# Side-chain replacements in a nanobody against exodeoxyribonuclease 7 small subunit

The target was the exodeoxyribonuclease 7 small subunit from a Chloroflexota bacterium.

Target sequence: MTEKTDSYEKKFELLEILVRKLEESSNIEESVKIFDEAIKLAKECHTLLQKSSLRIKQIEDDWNNIINNDE

Starting nanobody, numbered sequentially rather than by an antibody scheme: QVQLVETGGGLVQPGGSLRLSCTASGFTGTITSWTWYRQAPGKQRELVAVIFPGVDITNYTDSVRGRFTISRDNTKNMVYLQMNSLKPEDTAVYYCNVNNQDSWGQGTQVTVSS

A model of the two together, with the target as the first chain:
């Protein structure tokens, strides 16, 4: 869990770098390449967030099942 | 699984140079980034340098810009960090990563001291 959060934050840091390089670019062909790379990294960040959300929901469901069984 | 092995650290005087190497054994797929991080005692791991091979872009944290150079050899799954004009504040354990995965090596110690 901590390592996944760490990986997300580090990938997001790299995405911020690419966005800054895109803002600095004055060549349209270079800009398209940077943008394409940034989109790929943004999708990776999105996937990590979805995995965390699904895992949190599984934990919530498991906890609710325990509580509802009135052990 | 990916195994990251960092080498090349050591003890050096201020103004000296070191060249770090990193091998990413077992990595499969397209390499989209190589990174170097460092962690001084009691501090969080911080980004030092990155190279994006697909767009041939490099970036450095401000404190090392102009002194450190990241480079790679994709045929050997290796990344390097040339460290020149070393300062005491560069003292840390240095870690590499490929595609910023959740796997880390043991790192290599760099100590810059008189």
């Amino acid at each position: 869990m901590t390592e996944k959060t760490d990986s997300y934050e580090k990938k997001f840091e790299l995405l911020e770098i690419l966005v800054r390089k895109l803002e600095e670019s004055s060549n349209i062909e270079e800009s398209v390449k940077i943008f394409d790379e940034a989109i790929k990294l943004a999708k990776e960040c999105h996937t990590l967030l979805q995995k965390s959300s699904l895992r949190i929901k599984q934990i919530e469901d498991d906890w609710n099942n325990i509580i509802n069984n009135d052990e | 699984q990916v195994q990251l092995v960092e080498t090349g650290g050591g003890l050096v005087q201020p103004g000296g140079s070191l060249r770090l190497s990193c091998t990413a054994s077992g990595f499969t797929g397209t390499i989209t980034s190589w990174t170097w991080y460092r962690q001084a005692p009691g501090k969080q791991r911080e980004l030092v340098a990155v190279i994006f091979p697909g767009v041939d872009i490099t970036n450095y944290t401000d404190s090392v810009r102009g002194r450190f150079t990241i480079s790679r050899d994709n045929t050997k799954n290796m990344v390097y960090l040339q460290m020149n004009s070393l300062k005491p504040e560069d003292t840390a354990v240095y870690y590499c990563n490929v595609n910023n995965q959740d796997s880390w090596g043991q790192g290599t110690q760099v100590t810059v001291s008189s």

All structures and binding effects described here are computed estimates that experiments would have to confirm.

## CDR contacts with target L14 and the charged surface

The first variant carried T35G in CDR1, where the threonine had rested against target L14. The result was a large predicted loss, and the starting design remained the template. Glycine made no lasting contact, and a backbone hydrogen bond to target K11 passed from binder N99 to N100. Removing the side chain probably left a gap beside the leucine and may have loosened the nanobody's own fold.

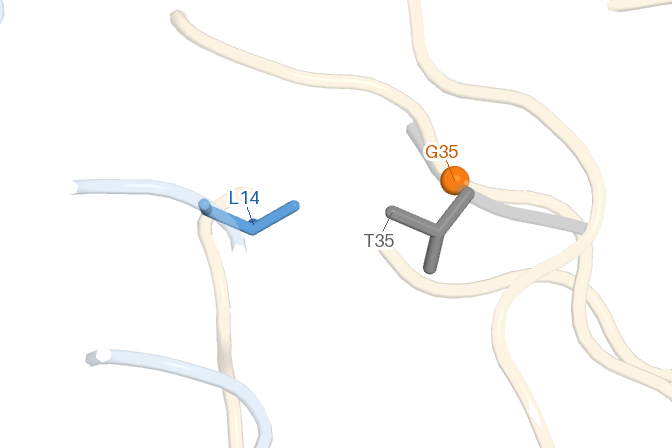
T35G beside target L14, with the old side chain in gray, the new residue in orange and the target in blue. Throughout, dashed lines are the polar contacts of just the one model drawn; a bond that most other predictions lack is treated as absent in the text.

T32R+N59E+D102L changed all three CDRs. Binder T32 had only grazed target E37 and E44, while N59 had lain against target I17 and K21. Binder D102 had touched target E3 and hydrogen-bonded to the backbone of K4 and to S7. The combination was predicted to be helpful and became the template. R32 formed a salt bridge with target E44, although it also approached the like-charged K40. E59 kept the asparagine's packing and added a salt bridge to target K21, whereas L102 gave up the hydrogen bonds and only brushed the target. The new charge pairs, or the removal of an acid near target E3, could explain the gain, but no replacement could be credited separately.

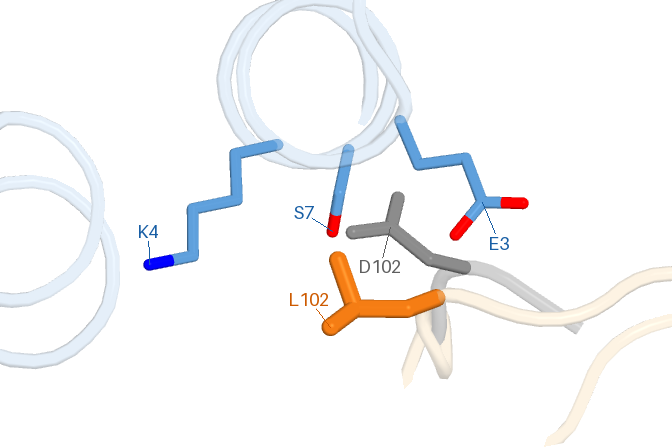
D102L with target E3, K4 and S7.

G54I added a side chain at a CDR2 position that had made no stable contact. It gave a predicted gain and was carried forward. The isoleucine lay against target E37, binder F52 now also reached target I17, and binder R32 lost its salt bridge to target E44. The added side chain probably filled unused space, since even a glutamate offers a short hydrocarbon stem to pack against.

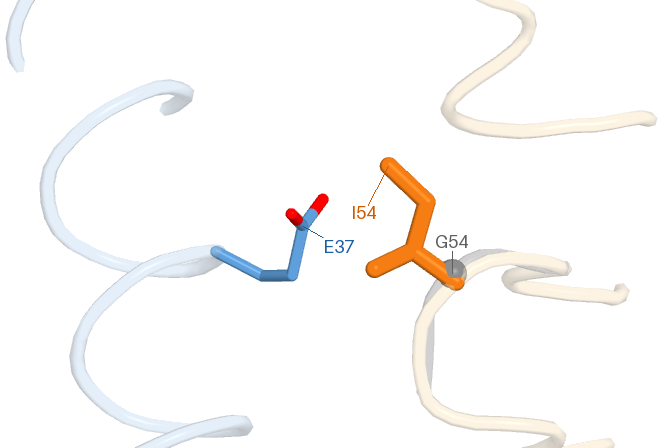
G54I next to target E37.

R32I replaced an arginine that, in this template, formed a salt bridge with target E37 and lay along K40. This was predicted to be very harmful and was not kept. Isoleucine scarcely reached target E37, and binder F52 lost its contact with target I17. A short, nonpolar side chain seemed a poor match for a patch of charged residues.

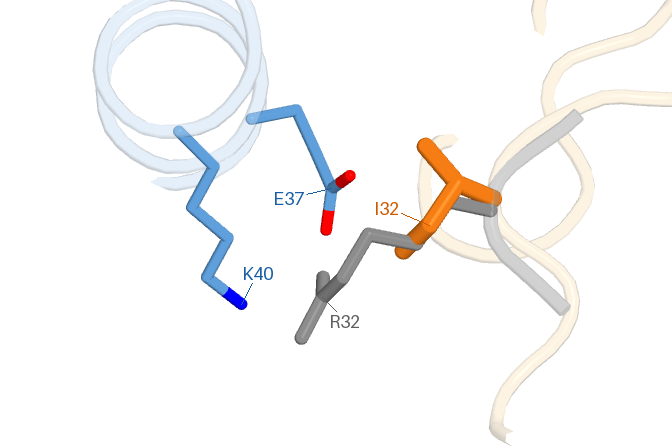
R32I with target E37 and K40.

## CDR3 and CDR2 along the target helices

In CDR3, N100V replaced an asparagine whose only steady contact in the template was with target K11. A predicted gain followed, and the valine entered the template. It retained the contact with target K11 and also packed against L14. A compact hydrophobic group probably suited the leucine and the lysine's hydrocarbon stem better than a polar amide did.

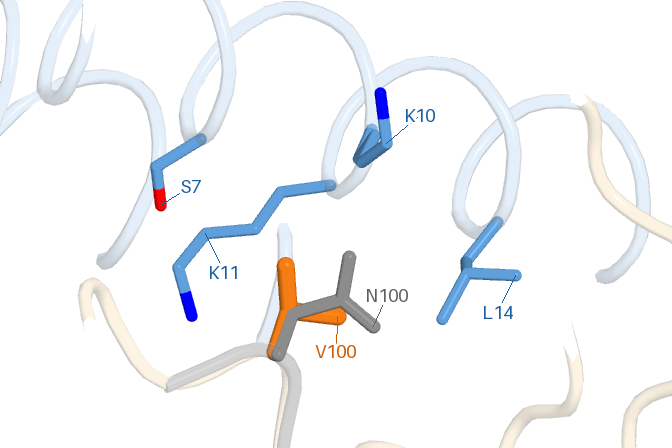
N100V among target S7, K10, K11 and L14.

V50A shortened a CDR2 side chain that also sat against target L14. The replacement was predicted to be harmless, but with no advantage it was not adopted. Alanine made only marginal contact with the leucine, while binder E59 gained a salt bridge to target R20. That pairing may have offset the lost packing, or the other residues around target L14 may have been sufficient.

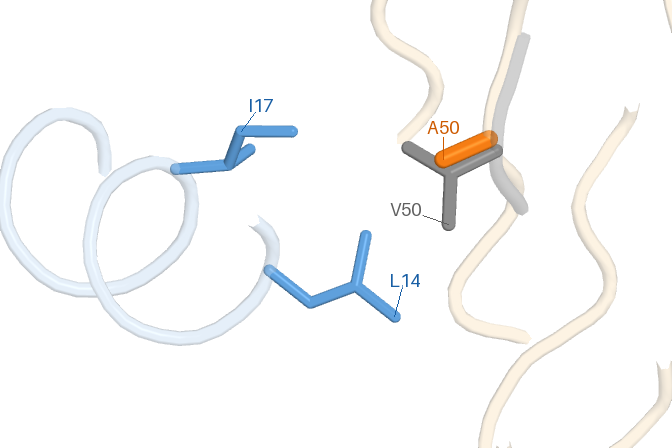
V50A near target L14 and I17.

I54D+E59P+L102V altered three contacts: binder I54 with target E37, E59 with target I17 and K21, and L102 with target K4. The predicted loss was large, and the template stood. No reliable binding arrangement emerged, so new contacts could not be assigned. Aspartate would have brought a negative charge toward target E37, and proline would have removed the K21 salt bridge while straining a strand. Either was a plausible cause, and the smaller residue at binder position 102 may also have contributed.

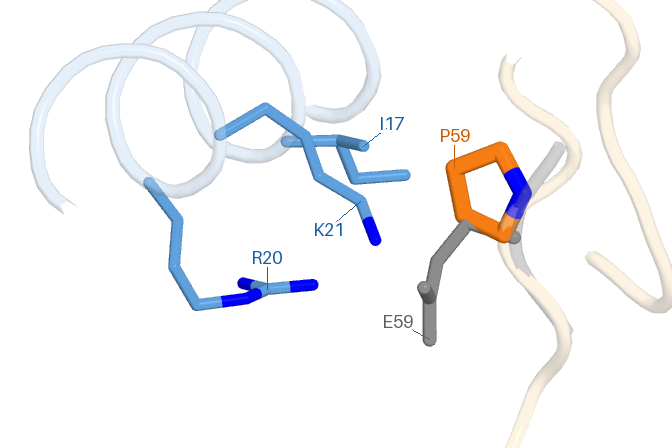
E59P with target I17, R20 and K21, the variant overlaid on the template's pose.

## Binder position 52 and the hydrophobic patch

F52G removed the CDR2 ring that spanned target L14, I17 and L18. This single replacement was predicted to be severely harmful and was dropped. The nanobody could no longer be placed on the target with confidence. The phenylalanine had covered three hydrophobic residues at once, so it probably served as an anchor for the interface.

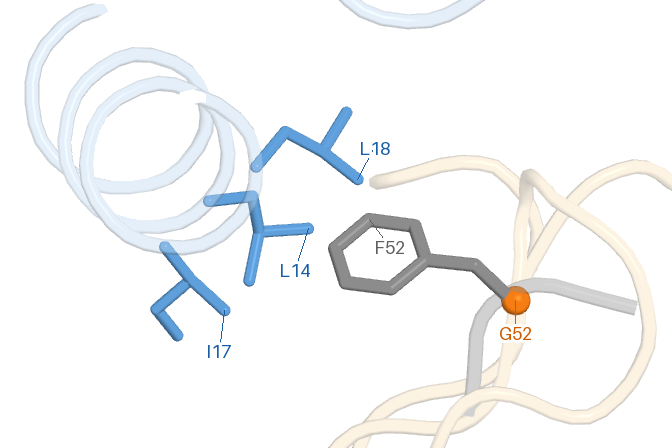
F52G with target L14, I17 and L18, the variant overlaid on the template's pose.

The next variant was T35V+F52Y+E59S. Binder T35 had touched target L14, F52 had covered the same leucine along with I17 and L18, and E59 had contacted target I17 and paired with K21. Together the replacements produced a large predicted loss and were discarded. The position of this variant on the target was also uncertain. Tyrosine might have pushed a hydroxyl into a nonpolar site, serine could not make the salt bridge, and valine lacked the threonine's hydroxyl, but these effects could not be separated.

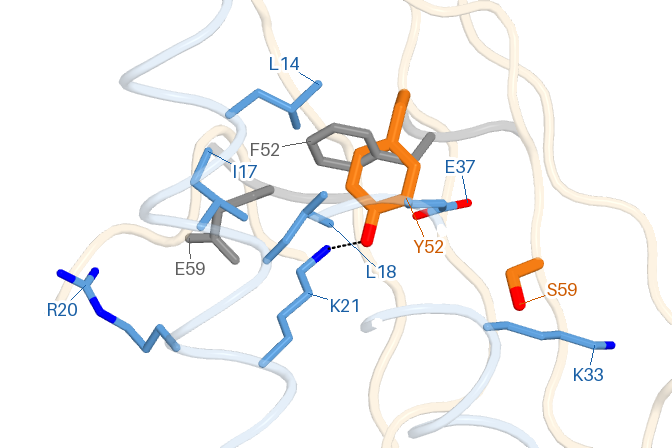
F52Y and E59S with target L14, I17, L18, R20, K21, K33 and E37.

F52E put an acid in place of the ring on target L14, I17 and L18. It was predicted to be very harmful, so phenylalanine stayed. Of those three residues, glutamate touched only L18, and it lay close to the like-charged target E37. Binder framework residue L47 also lost its contacts with target E13 and L14. Reduced hydrophobic cover, as with glycine, was the likely cause, with charge repulsion as a possible further cost.

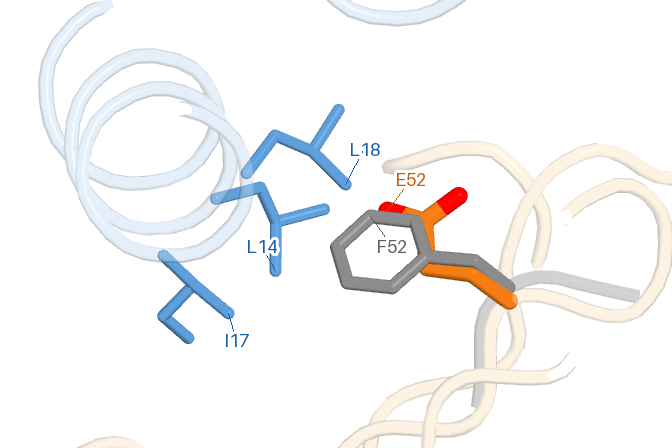
F52E against target L14, I17 and L18.

## The flanks of CDR1 and CDR2

In R32Q+I57W+T58Q, the original binder residues had played different roles. R32 had paired with target E37 and lain along K40, I57 had packed against target K21 and I34, and T58 had only skimmed K21. The outcome was a predicted loss, and the template was retained. Q32 made just slight contact with target E37, K40 and E44, and Q58 made none that persisted. W57 reached target I17, L18 and K21 but not I34. The lost salt bridge or the shifted packing may have outweighed the surface added by the larger ring.

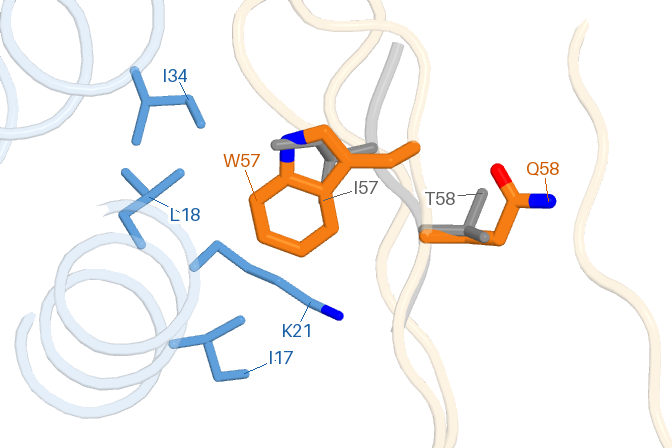
I57W and T58Q with target I17, L18, K21 and I34.

T58I changed only the threonine that skimmed target K21. It was predicted to be neutral and was not carried forward. Isoleucine had no regular contact with the target, which suggested that this side chain lay outside the interface proper.

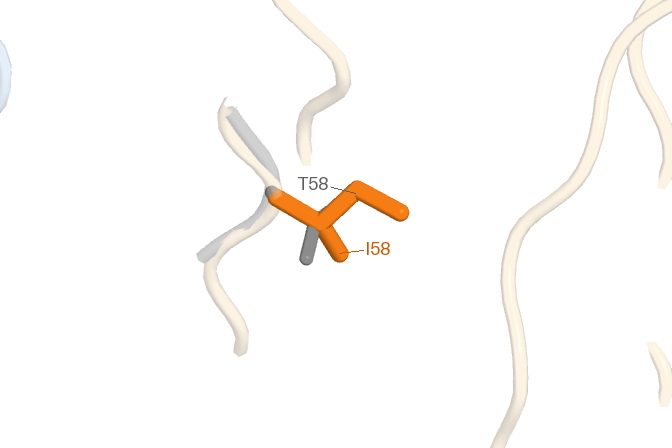
T58I, with no target residue near enough to be drawn.

S33T added a methyl group to a CDR1 serine at the fringe of target L14. The prediction was essentially unchanged, so the template kept serine. Threonine did pack against the leucine, but the added contact was perhaps too small to matter on a residue that was already well covered.

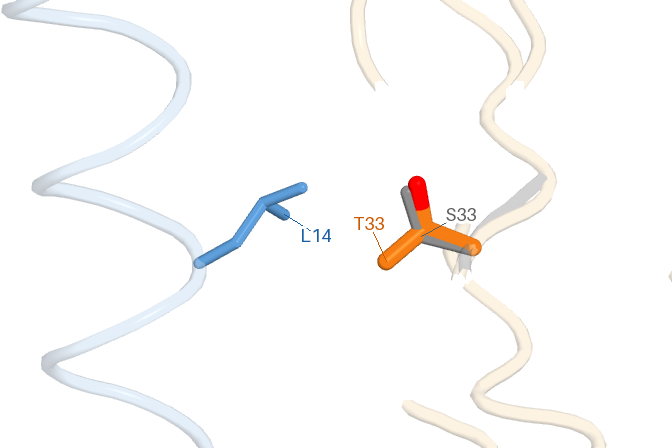
S33T beside target L14.

## Binder position 32 and the other loop contacts

R32Y+T35F+I54K replaced the binder arginine at target E37 and K40, the threonine at target L14 and the isoleucine at target E37. The set was predicted to be strongly harmful and was set aside. Y32 still touched target K40, F35 touched L14 and K54 touched E37, but neither Y32 nor K54 formed a salt bridge. Binder Y37 gained a hydrogen bond to target E13, while binder N99 lost its backbone hydrogen bond to target K11. The missing charge pair and crowding by the ring at position 35 were both possible explanations.

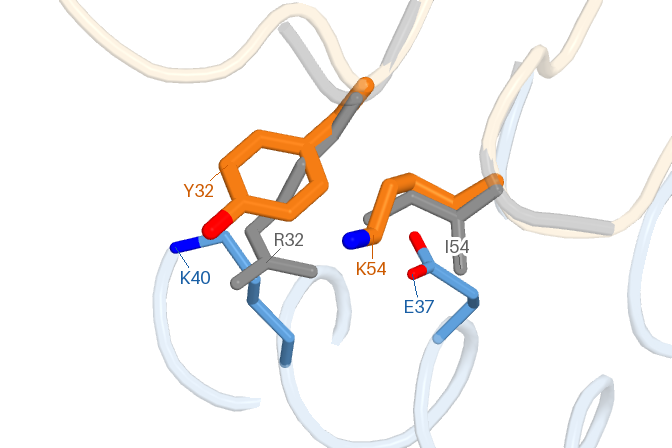
R32Y and I54K with target E37 and K40.

R32E reversed the charge of the side chain that paired with target E37 and lay beside K40. This was predicted to be harmless, though no better, and arginine remained in the template. Glutamate formed a salt bridge with target K40 and now had E37 as its like-charged neighbour. Binder F52 lost contact with target I17, as it had with R32I, so that contact alone was unlikely to explain the earlier loss. Because the target offered both charges here, either sign could apparently find a partner, which isoleucine could not.

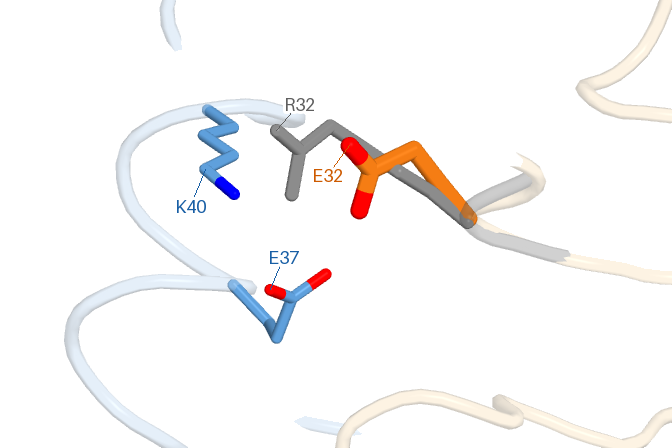
R32E with target E37 and K40.

R32T+E59N+V100T removed the binder's salt bridges to target E37 and K21, and made the side chain on target K11 and L14 more polar. A large predicted loss resulted, and the variant was not kept. The nanobody was modelled in a different pose, with T32 against target F35 and I39. N59 touched target I28 and hydrogen-bonded to S31 and the backbone of S25, while T100 had no stable contact. Weakening three separate contacts together probably made the original site less favorable, and the new contacts did not appear to compensate.

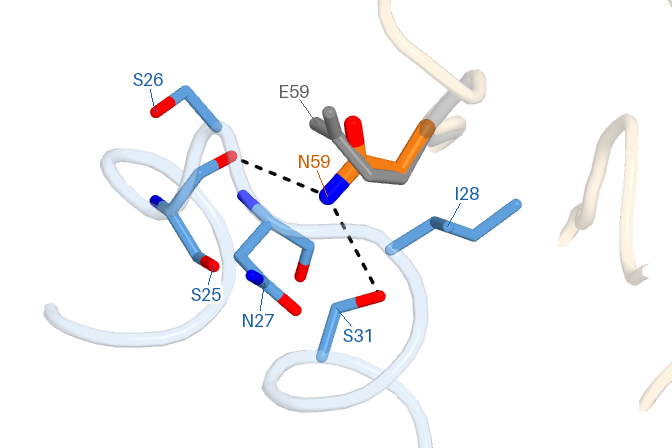
E59N with target S25, S26, N27, I28 and S31, the earlier binder overlaid on the new pose.

I54L+E59G+L102I changed the binder residues at target E37, at I17 and K21, and at K4, respectively. It was predicted to be very harmful, leaving the template as it was. No dependable pose was obtained. Two replacements merely exchanged isomers, so the loss of the E59 side chain was the most obvious suspect, although changes in branching can also disturb packing.

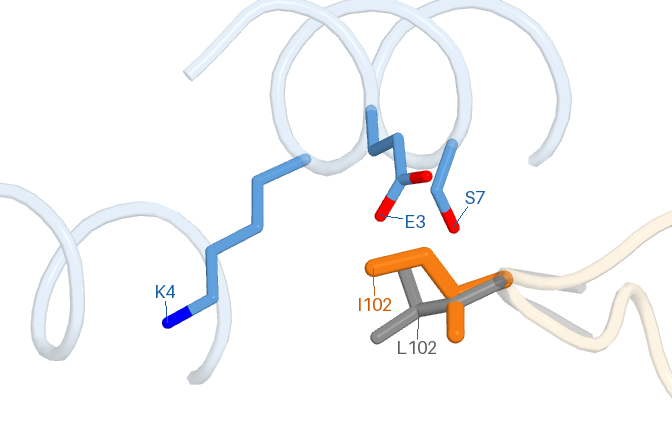
L102I with target E3, K4 and S7, the variant overlaid on the template's pose.

## The overall best design and the target's preferences

The best design carried T32R+G54I+N59E+N100V+D102L. It showed a large predicted gain over the starting nanobody, and its interface was modelled with confidence.

Final sequence: QVQLVETGGGLVQPGGSLRLSCTASGFTGTIRSWTWYRQAPGKQRELVAVIFPIVDITEYTDSVRGRFTISRDNTKNMVYLQMNSLKPEDTAVYYCNVNVQLSWGQGTQVTVSS

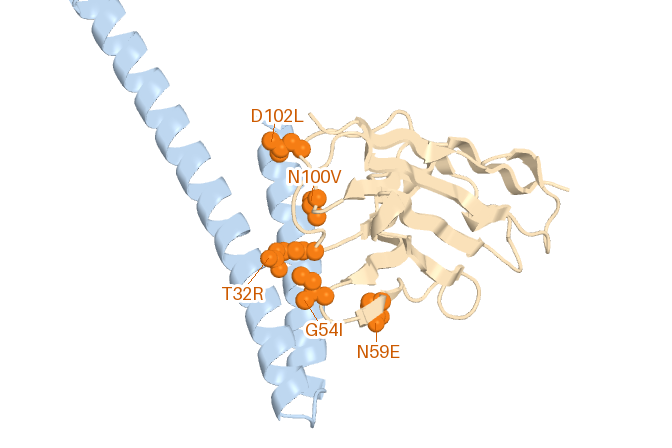
The whole final complex, with the target in pale blue, the binder in pale orange and the side chains that differ from the start as orange spheres.

The predictions favored hydrophobic cover over target L14, I17 and L18. This came chiefly from phenylalanine at binder position 52, supported by threonine at 35 and a compact nonpolar residue at 100. Isoleucine at binder position 54 added useful packing against target E37. Unchanged binder residues completed the interface, with Y37, R45 and W104 at target K10, L47 at target E13 and L14, and V55 and I57 at target I34.

At the edges, the predictions favored charged side chains with a partner in reach. Binder position 32 accepted arginine paired with target E37 or glutamate paired with K40. Glutamate at 59 paired with target K21, and every variant that replaced it gave a large predicted loss, although each also carried other replacements. Leucine at 102 was likewise never tested alone. The tested replacements at binder positions 33, 50 and 58 made little difference.

The predictions argued against glycine at binder positions 35 and 52, an acid on the hydrophobic patch, and a short nonpolar side chain such as isoleucine between target E37 and K40.